Client: My target, the glycine cleavage system transcriptional repressor from Gammaproteobacteria, is: MLIVMKRTNAQNQKAMPATVWVKVEVNDSPHIIERFTNLFHCHNMNIAELVSKTQPAEGDIPPRLHIQISAHSPASQNSSIIEHAFYQLCTELNAQGSISVVNYPQHDSRMES

My starting 79-residue minibinder is: SIISEFIDLIKTIIGLLFGNNTEEIYELIKEYERNGKIDPKEVYEKVEELIEKNPSKKYKEQIEKLFGKASKIFKRLIS

Modelled complex:
């Protein structure tokens, strides 16, 4: 029986642009949005869109904050790192979150003004 | 509600400013959440001051768009 063990490395993540899209749902409290925008800042990513909406309390359910963020990287070497950091932050905040990371051929998304 | 929409925009704006001196704004929001009372003029003016003092150019265009939306709602709240 042949056991093939492949060490995963960052070869698929070398210097390619990335788009990250997240959705977060969490009990509303101060500074939640900053926690997530700081995550992208710390990973050298530029937020392209940020939308938040507060779902008011409903019966026994406390108010819920819904956040959507899209962010761009000129190059991504660390997509698995941002994914791990995102889920770690969601766990810390007791938040439900999803993250999608897509690597594209190099394209300058700021070309329209 | 239109106050809720205003507050959501404010939270979004201060999320892009990376947070210096935002505690006072969050205290005003917490007061609204407890007892339904908010002074939209006080919130608006404090956010405007934070934007003016923020030297970062990184999200300036996004912040200006969001603040424009907040300004339109603010004018409806005080009319």
């Amino acid at each position: 029986m042949l056991i093939v063990m492949k060490r995963t490395n960052a070869q698929n993540q070398k210097a390619m642009p990335a788009t990250v899209w997240v959705k977060v749902e969490v009990n509303d409290s101060p500074h939640i949005i900053e926690r997530f925008t700081n995550l992208f800042h710390c990973h050298n990513m530029n937020i392209a869109e940020l939308v938040s909406k507060t779902q008011p309390a409903e019966g026994d359910i406390p108010p819920r904050l819904h956040i959507q963020i899209s962010a761009h990287s000129p190059a991504s070497q660390n997509s698995s790192i941002i994914e791990h950091a995102f889920y770690q932050l969601c766990t810390e905040l007791n938040a439900q979150g999803s993250i999608s990371v897509v690597n594209y051929p190099q394209h300058d998304s700021r070309m329209e003004s | 509600s239109i106050i809720s929409e205003f507050i959501d925009l404010i939270k979004t704006i201060i999320g892009l400013l990376f947070g210096n001196n935002t505690e006072e704004i969050y205290e005003l929001i917490k007061e609204y959440e407890r007892n339904g009372k908010i002074d939209p003029k006080e919130v608006y003016e404090k956010v405007e001051e934070l934007i003016e003092k923020n030297p970062s150019k990184k999200y300036k265009e996004q912040i200006e768009k969001l603040f424009g939306k907040a300004s339109k709602i603010f004018k409806r709240l005080i009319s």

Where is the site?

Consultant: It spans the target's helical face at I33, E34, T37 and H41, strand residues including I47, L50 and S52 to T54, and loop residues such as D28, P30 and H31. Every structure and outcome here is computed, with no binding measured.

Client: Take binder replacements L16F+F18Y+T22I+K58E. L16 packs against target I47 and L50, and F18 against T37, N38 and H41. T22 and K58 only graze the target. How would you describe the impact on binding?

Consultant: Strongly negative, the predictions say. F16 adds target T37, Y18 hydrogen-bonds to H41, I22 meets H31 and E58 meets H41, but binder Y59 loses its hydrogen bond to target I47's backbone. More contact need not mean a better fit.

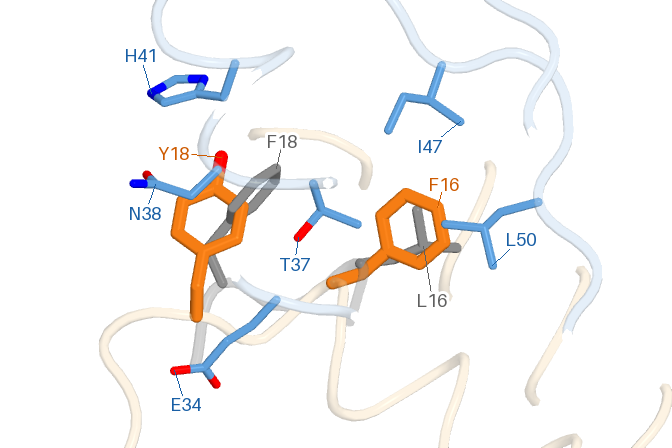
F18Y and L16F near target T37, H41 and L50, with old side chains gray, new ones orange and target residues blue. The close-ups each come from a single predicted structure, whose polar contacts are dashed; the description keeps to bonds found in a majority of the models.

Client: Is F18W+Y26H+E33R+Q62A an upgrade? Besides F18's packing, Y26 rests on target P30 and H31 and hydrogen-bonds to E34, binder E33 lies near like-charged target D28, and Q62 bonds to target I47's backbone.

Consultant: No, a large predicted downgrade, with no reliable placement. Removing a charge repulsion looks sensible, but lost contacts or tryptophan's bulk may outweigh it.

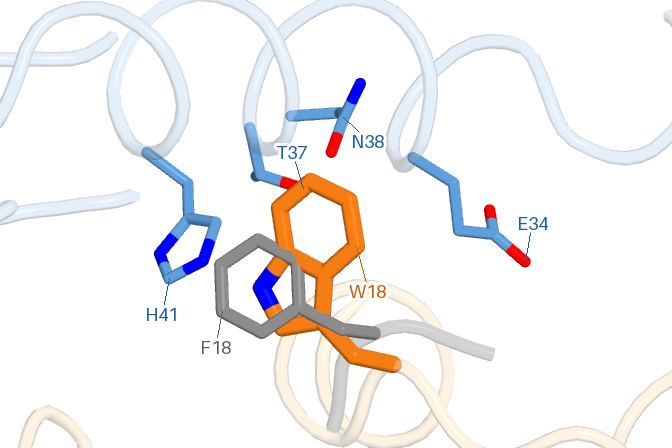
F18W overlaid on the earlier pose, beside target T37, N38 and H41.

Client: Is complex formation favoured or disfavoured by I25L+K30M? Binder I25 has no consistent contact, and K30 lies against target P30.

Consultant: Heavily disfavoured in the model, which cannot settle on a pose. The contacts don't explain so large an effect.

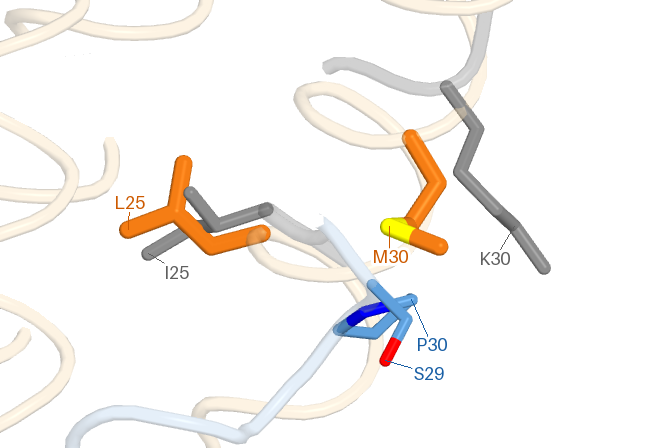
K30M and I25L overlaid on the earlier pose, near target S29 and P30.

Client: Does K30M+Q62L, changing the residues at target P30 and I47's backbone, improve recognition?

Consultant: No, predicted recognition worsens sharply, and the placement is uncertain. Leucine cannot make glutamine's side-chain hydrogen bond, but K30M, shared with the previous variant, is also a suspect.

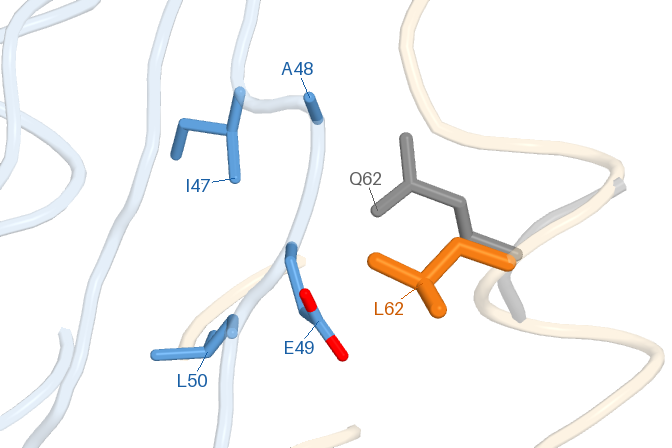
Q62L overlaid on the earlier pose, beside target I47 to L50.

Client: What is the impact of D8E+F18H+Y26S+Q62V? D8 packs against target K53 and T54 and hydrogen-bonds to T54, including its backbone. The others hold the contacts already described.

Consultant: Very negative, most likely; no trustworthy pose emerges. Glutamate may overreach T54, and serine lacks the ring that covers target P30, but their effects can't be separated.

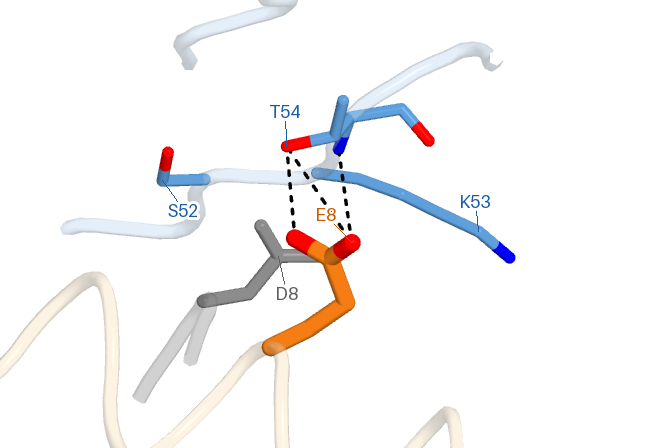
D8E beside target S52, K53 and T54.

Client: Is K11L+I14R+T22S+Y59I an upgrade? K11 forms a salt bridge with target D28 and a hydrogen bond with T54. I14 and T22 brush target E34, and Y59 packs and bonds at I47.

Consultant: No, a steep computed downgrade, without a dependable pose. Leucine can keep neither of K11's polar interactions, which may contribute.

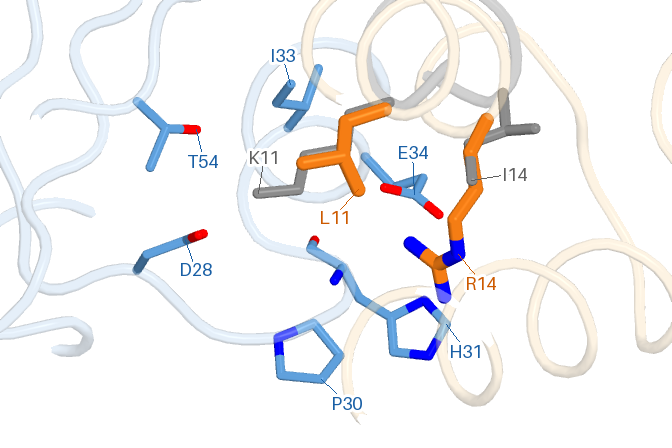
K11L and I14R overlaid on the earlier pose, near target D28, E34 and T54.

Client: Is complex formation favoured by F18P+Q62L? F18 covers target T37, N38 and H41, and Q62 bonds to target I47's backbone.

Consultant: Favoured, by prediction, and this becomes the baseline. P18 has no steady contact, and L62 just brushes target I47 and A48. Binder K58 gains a hydrogen bond to target M45's backbone, while D8 loses its packing on T54. Proline may stiffen the binder's loop, though neither replacement is tested alone. Q62L evidently isn't harmful in every combination.

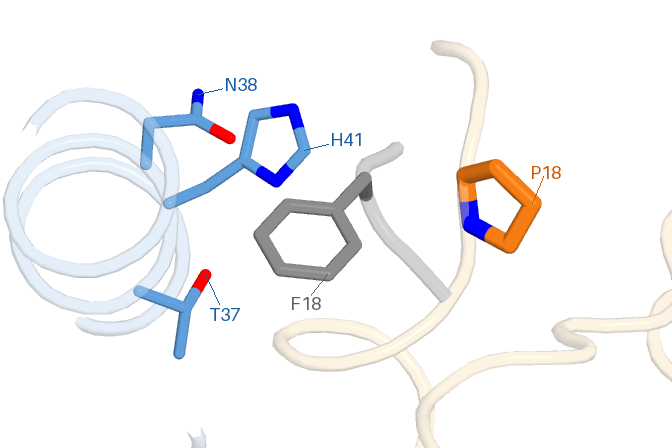
F18P beside target T37, N38 and H41.

Client: Does K30M+K72E improve recognition? In this baseline, neither binder lysine holds a steady contact.

Consultant: No, modelled recognition worsens. M30 packs against target P30 and E72 makes no steady contact, while binder K58 loses a hydrogen bond to target H41. K30M again accompanies a loss, though never by itself.

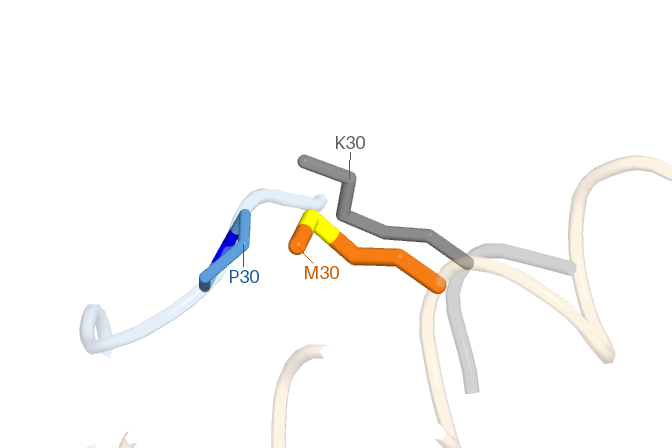
K30M beside target P30.

Client: How does D8H+K58Y affect binding? D8 engages target S52 to T54, while K58 bonds to target H41 and M45 and packs against N46.

Consultant: Negatively, most likely. The pose shifts: H8 touches target M1, I3 and T54 and bonds to S52, and Y58 reaches R7. Binder K11 loses its bond to T54, and T12 loses L50 and S52. The larger rings may pull the first helix out of register.

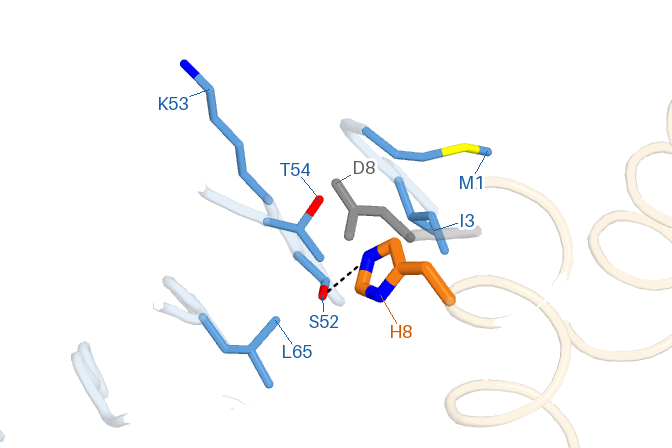
D8H among target M1, I3, S52 and T54.

Client: Is L9T+N21E+K57D+Y59N an upgrade? Only Y59 has steady contacts, packing against target I47 and bonding to its backbone.

Consultant: Yes, a predicted upgrade, and the new baseline. None of the new residues contacts the target steadily. Binder L16 gains packing on target T37 and L62 on I47, while K58 loosens from H41 and N46. Removing tyrosine's bulk may let those leucines settle, but the credit belongs to the whole set.

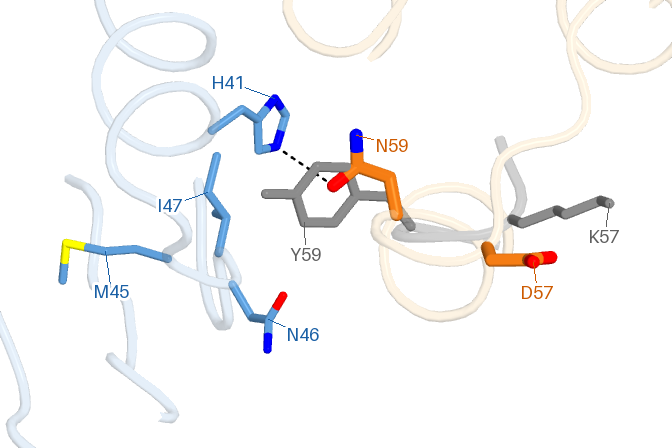
Y59N and K57D near target H41, N46 and I47.

Client: Is complex formation favoured by K11H+K58E? K11 holds target D28 and T54, and K58 now only skims H41 and N44 to N46.

Consultant: Strongly disfavoured, the model suggests. H11 packs against target I33 and L65, and E58 grazes H41. Binder L16 loses target T37, and Y26 its bond to H31's backbone. Short and mostly neutral, histidine is probably a poor substitute in the salt bridge.

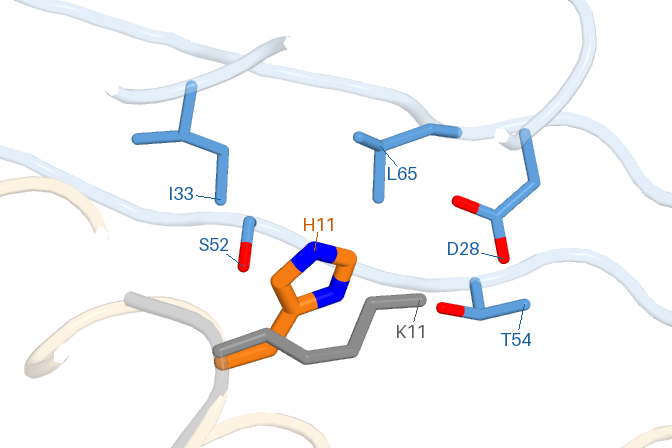
K11H among target D28, I33, T54 and L65.

Client: Does D8R+L66F improve recognition? D8 bonds to target T54 and packs against K53, while L66 lightly touches target L50.

Consultant: No, predicted recognition falls steeply, with no credible placement. Arginine would put a long, positive side chain beside target K53 and forfeit aspartate's hydrogen-bond acceptors. Phenylalanine's bulk could also contribute.

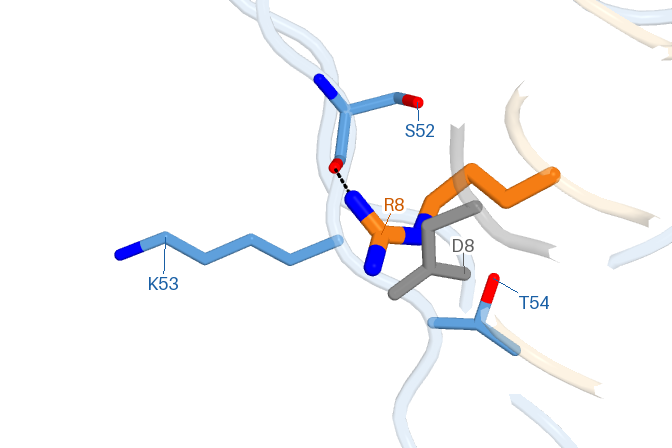
D8R beside target S52, K53 and T54.

Client: What is the impact of L16S+E33F? L16 packs against target T37 and L50, and binder E33 still sits near target D28.

Consultant: Severely negative, most likely, and the pose is unresolved. Small, polar serine would leave that hydrophobic surface uncovered. Removing the like charge again brings no rescue.

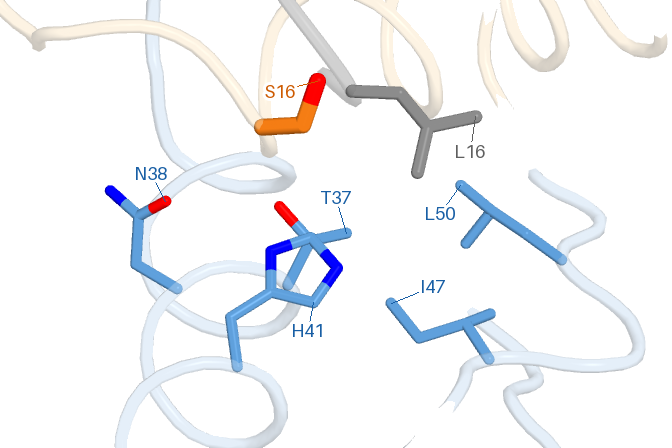
L16S overlaid on the earlier pose, near target T37, I47 and L50.

Client: Is Y26F+K58R+N59F+L62Y an upgrade? Y26 packs against target P30 and H31 and bonds to H31's backbone. K58 is peripheral, N59 has no steady contact, and L62 rests on target I47.

Consultant: No, a major predicted downgrade, with a shifted pose. F26 keeps the packing without the bond. R58 bonds to target T37 and N38, F59 covers T37, H41 and I47, and Y62 bonds to L50's backbone. The added bulk may lever the binder out of position.

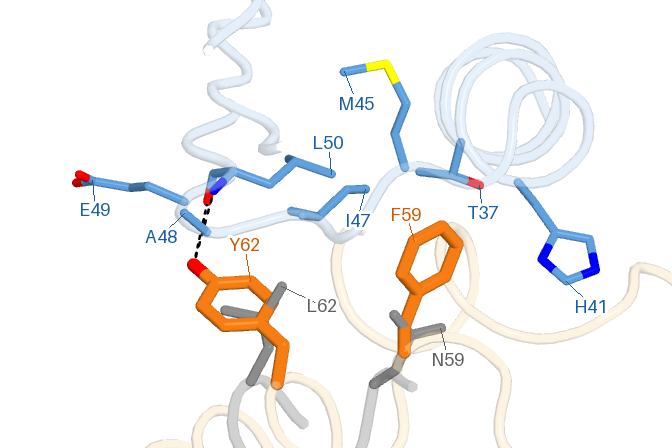
L62Y and N59F near target T37, H41, I47 and L50.

Client: Is complex formation favoured by T12S+L17N+Y26E+N59I? T12 packs against target L50 and hydrogen-bonds to S52, and L17 brushes target E34. Y26 and N59 are as before.

Consultant: Greatly disfavoured in the prediction, which leaves the placement in doubt. Serine retains the hydroxyl but lacks threonine's methyl, and glutamate replaces an aromatic ring with a charge, so packing may suffer at both spots.

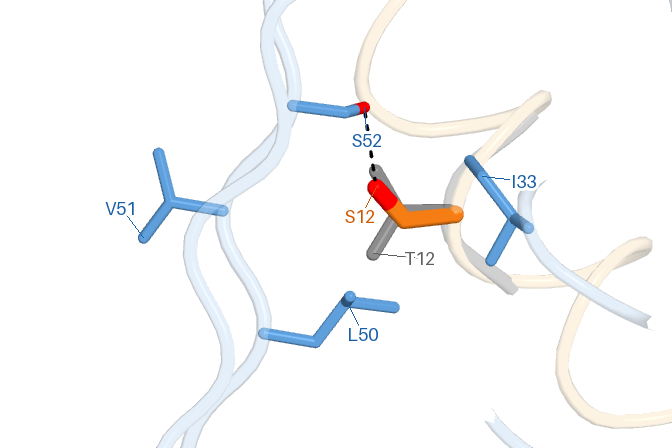
T12S beside target L50 and S52.

Client: Does T12E+Y26F+K58I+N59L improve recognition? T12 holds target L50 and S52, Y26 holds P30 and H31, and the other two contribute little contact.

Consultant: No, recognition is expected to be much worse, and no convincing pose appears. A carboxylate plausibly sits badly against hydrophobic L50, though any of the replacements could matter.

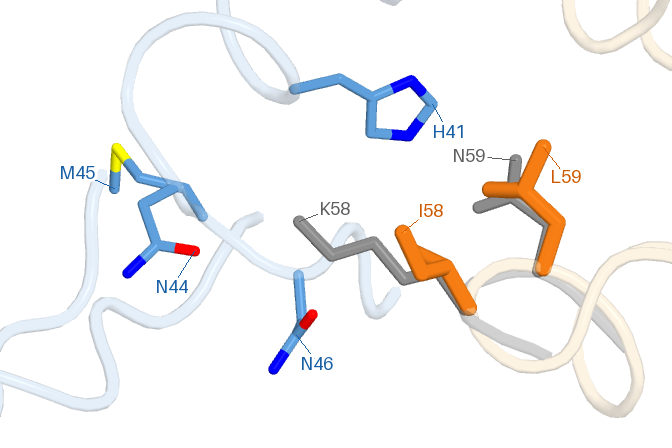
K58I and N59L overlaid on the earlier pose, near target H41 and N44 to N46.

Client: How does G15R+E23K+Y26F+K58Q affect binding? G15's backbone bonds to target T37, E23 bonds to and packs against target H31, and Y26 and K58 are as before.

Consultant: Very negatively, most likely, with no firm placement. Glycine permits a close approach that arginine may block, and both of the binder's hydrogen bonds to H31 are put at risk.

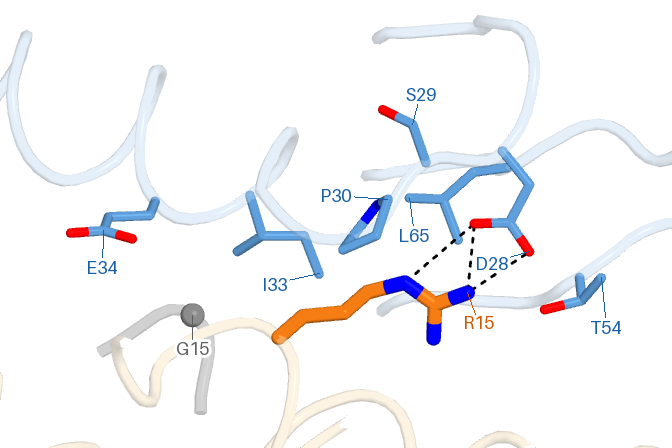
G15R near target P30, I33 and E34.

Client: Is D8A+T22S+Y26F+L62R an upgrade? D8 holds target K53 and T54, T22 grazes H31 and E34, Y26 covers P30 and H31, and L62 packs against I47.

Consultant: No, a predicted downgrade, and in a different pose. F26 lands on target S80, E83, H84 and Y87, R62 grazes T91, and A8 and S22 have no steady contact. Stripping several anchors together probably releases the original site.

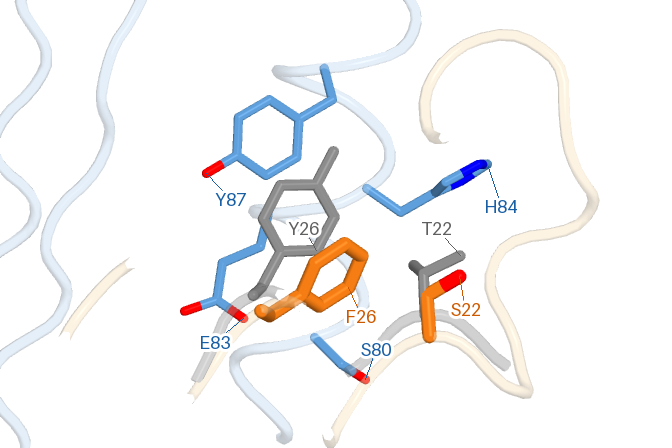
Y26F and T22S, with the old binder overlaid on the new pose, near target S80, E83, H84 and Y87.

Client: Which design comes out best overall?

Consultant: The one carrying F18P+Q62L and L9T+N21E+K57D+Y59N. It is predicted to be far better than the start, with a confidently modelled interface: SIISEFIDTIKTIIGLLPGNETEEIYELIKEYERNGKIDPKEVYEKVEELIEKNPSDKNKELIEKLFGKASKIFKRLIS

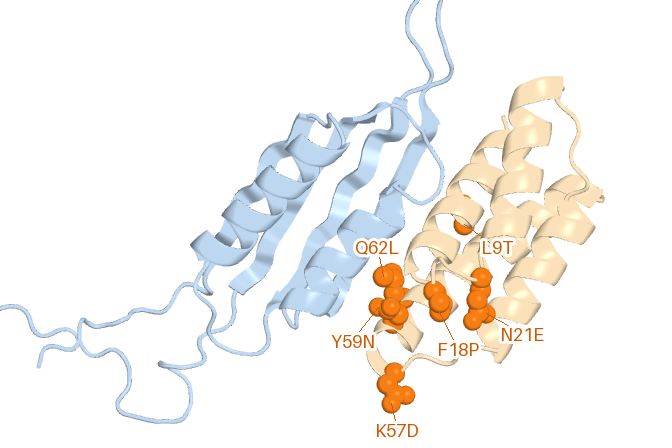
The final complex, target pale blue and binder pale orange, with side chains that differ from the start as orange spheres.

Client: So what does this target want from a binder?

Consultant: The predictions favour keeping the first helix's pattern: short, acidic D8 at target T54, positive K11 at D28, T12's methyl and hydroxyl at L50 and S52, tiny G15 at T37, and hydrophobic L16 on T37 and L50. Binder E23 and aromatic Y26 provide hydrogen bonds and packing around target P30 and H31, while L62 covers I47.

They also favour giving up the rings at binder positions 18 and 59, and disfavour combinations that add bulk at 58, 59 and 62, include K30M, or disturb the polar anchors. Since replacements always come in groups, each single-position lesson is an inference. Above all, avoid gaining contacts at the cost of the first helix's fit.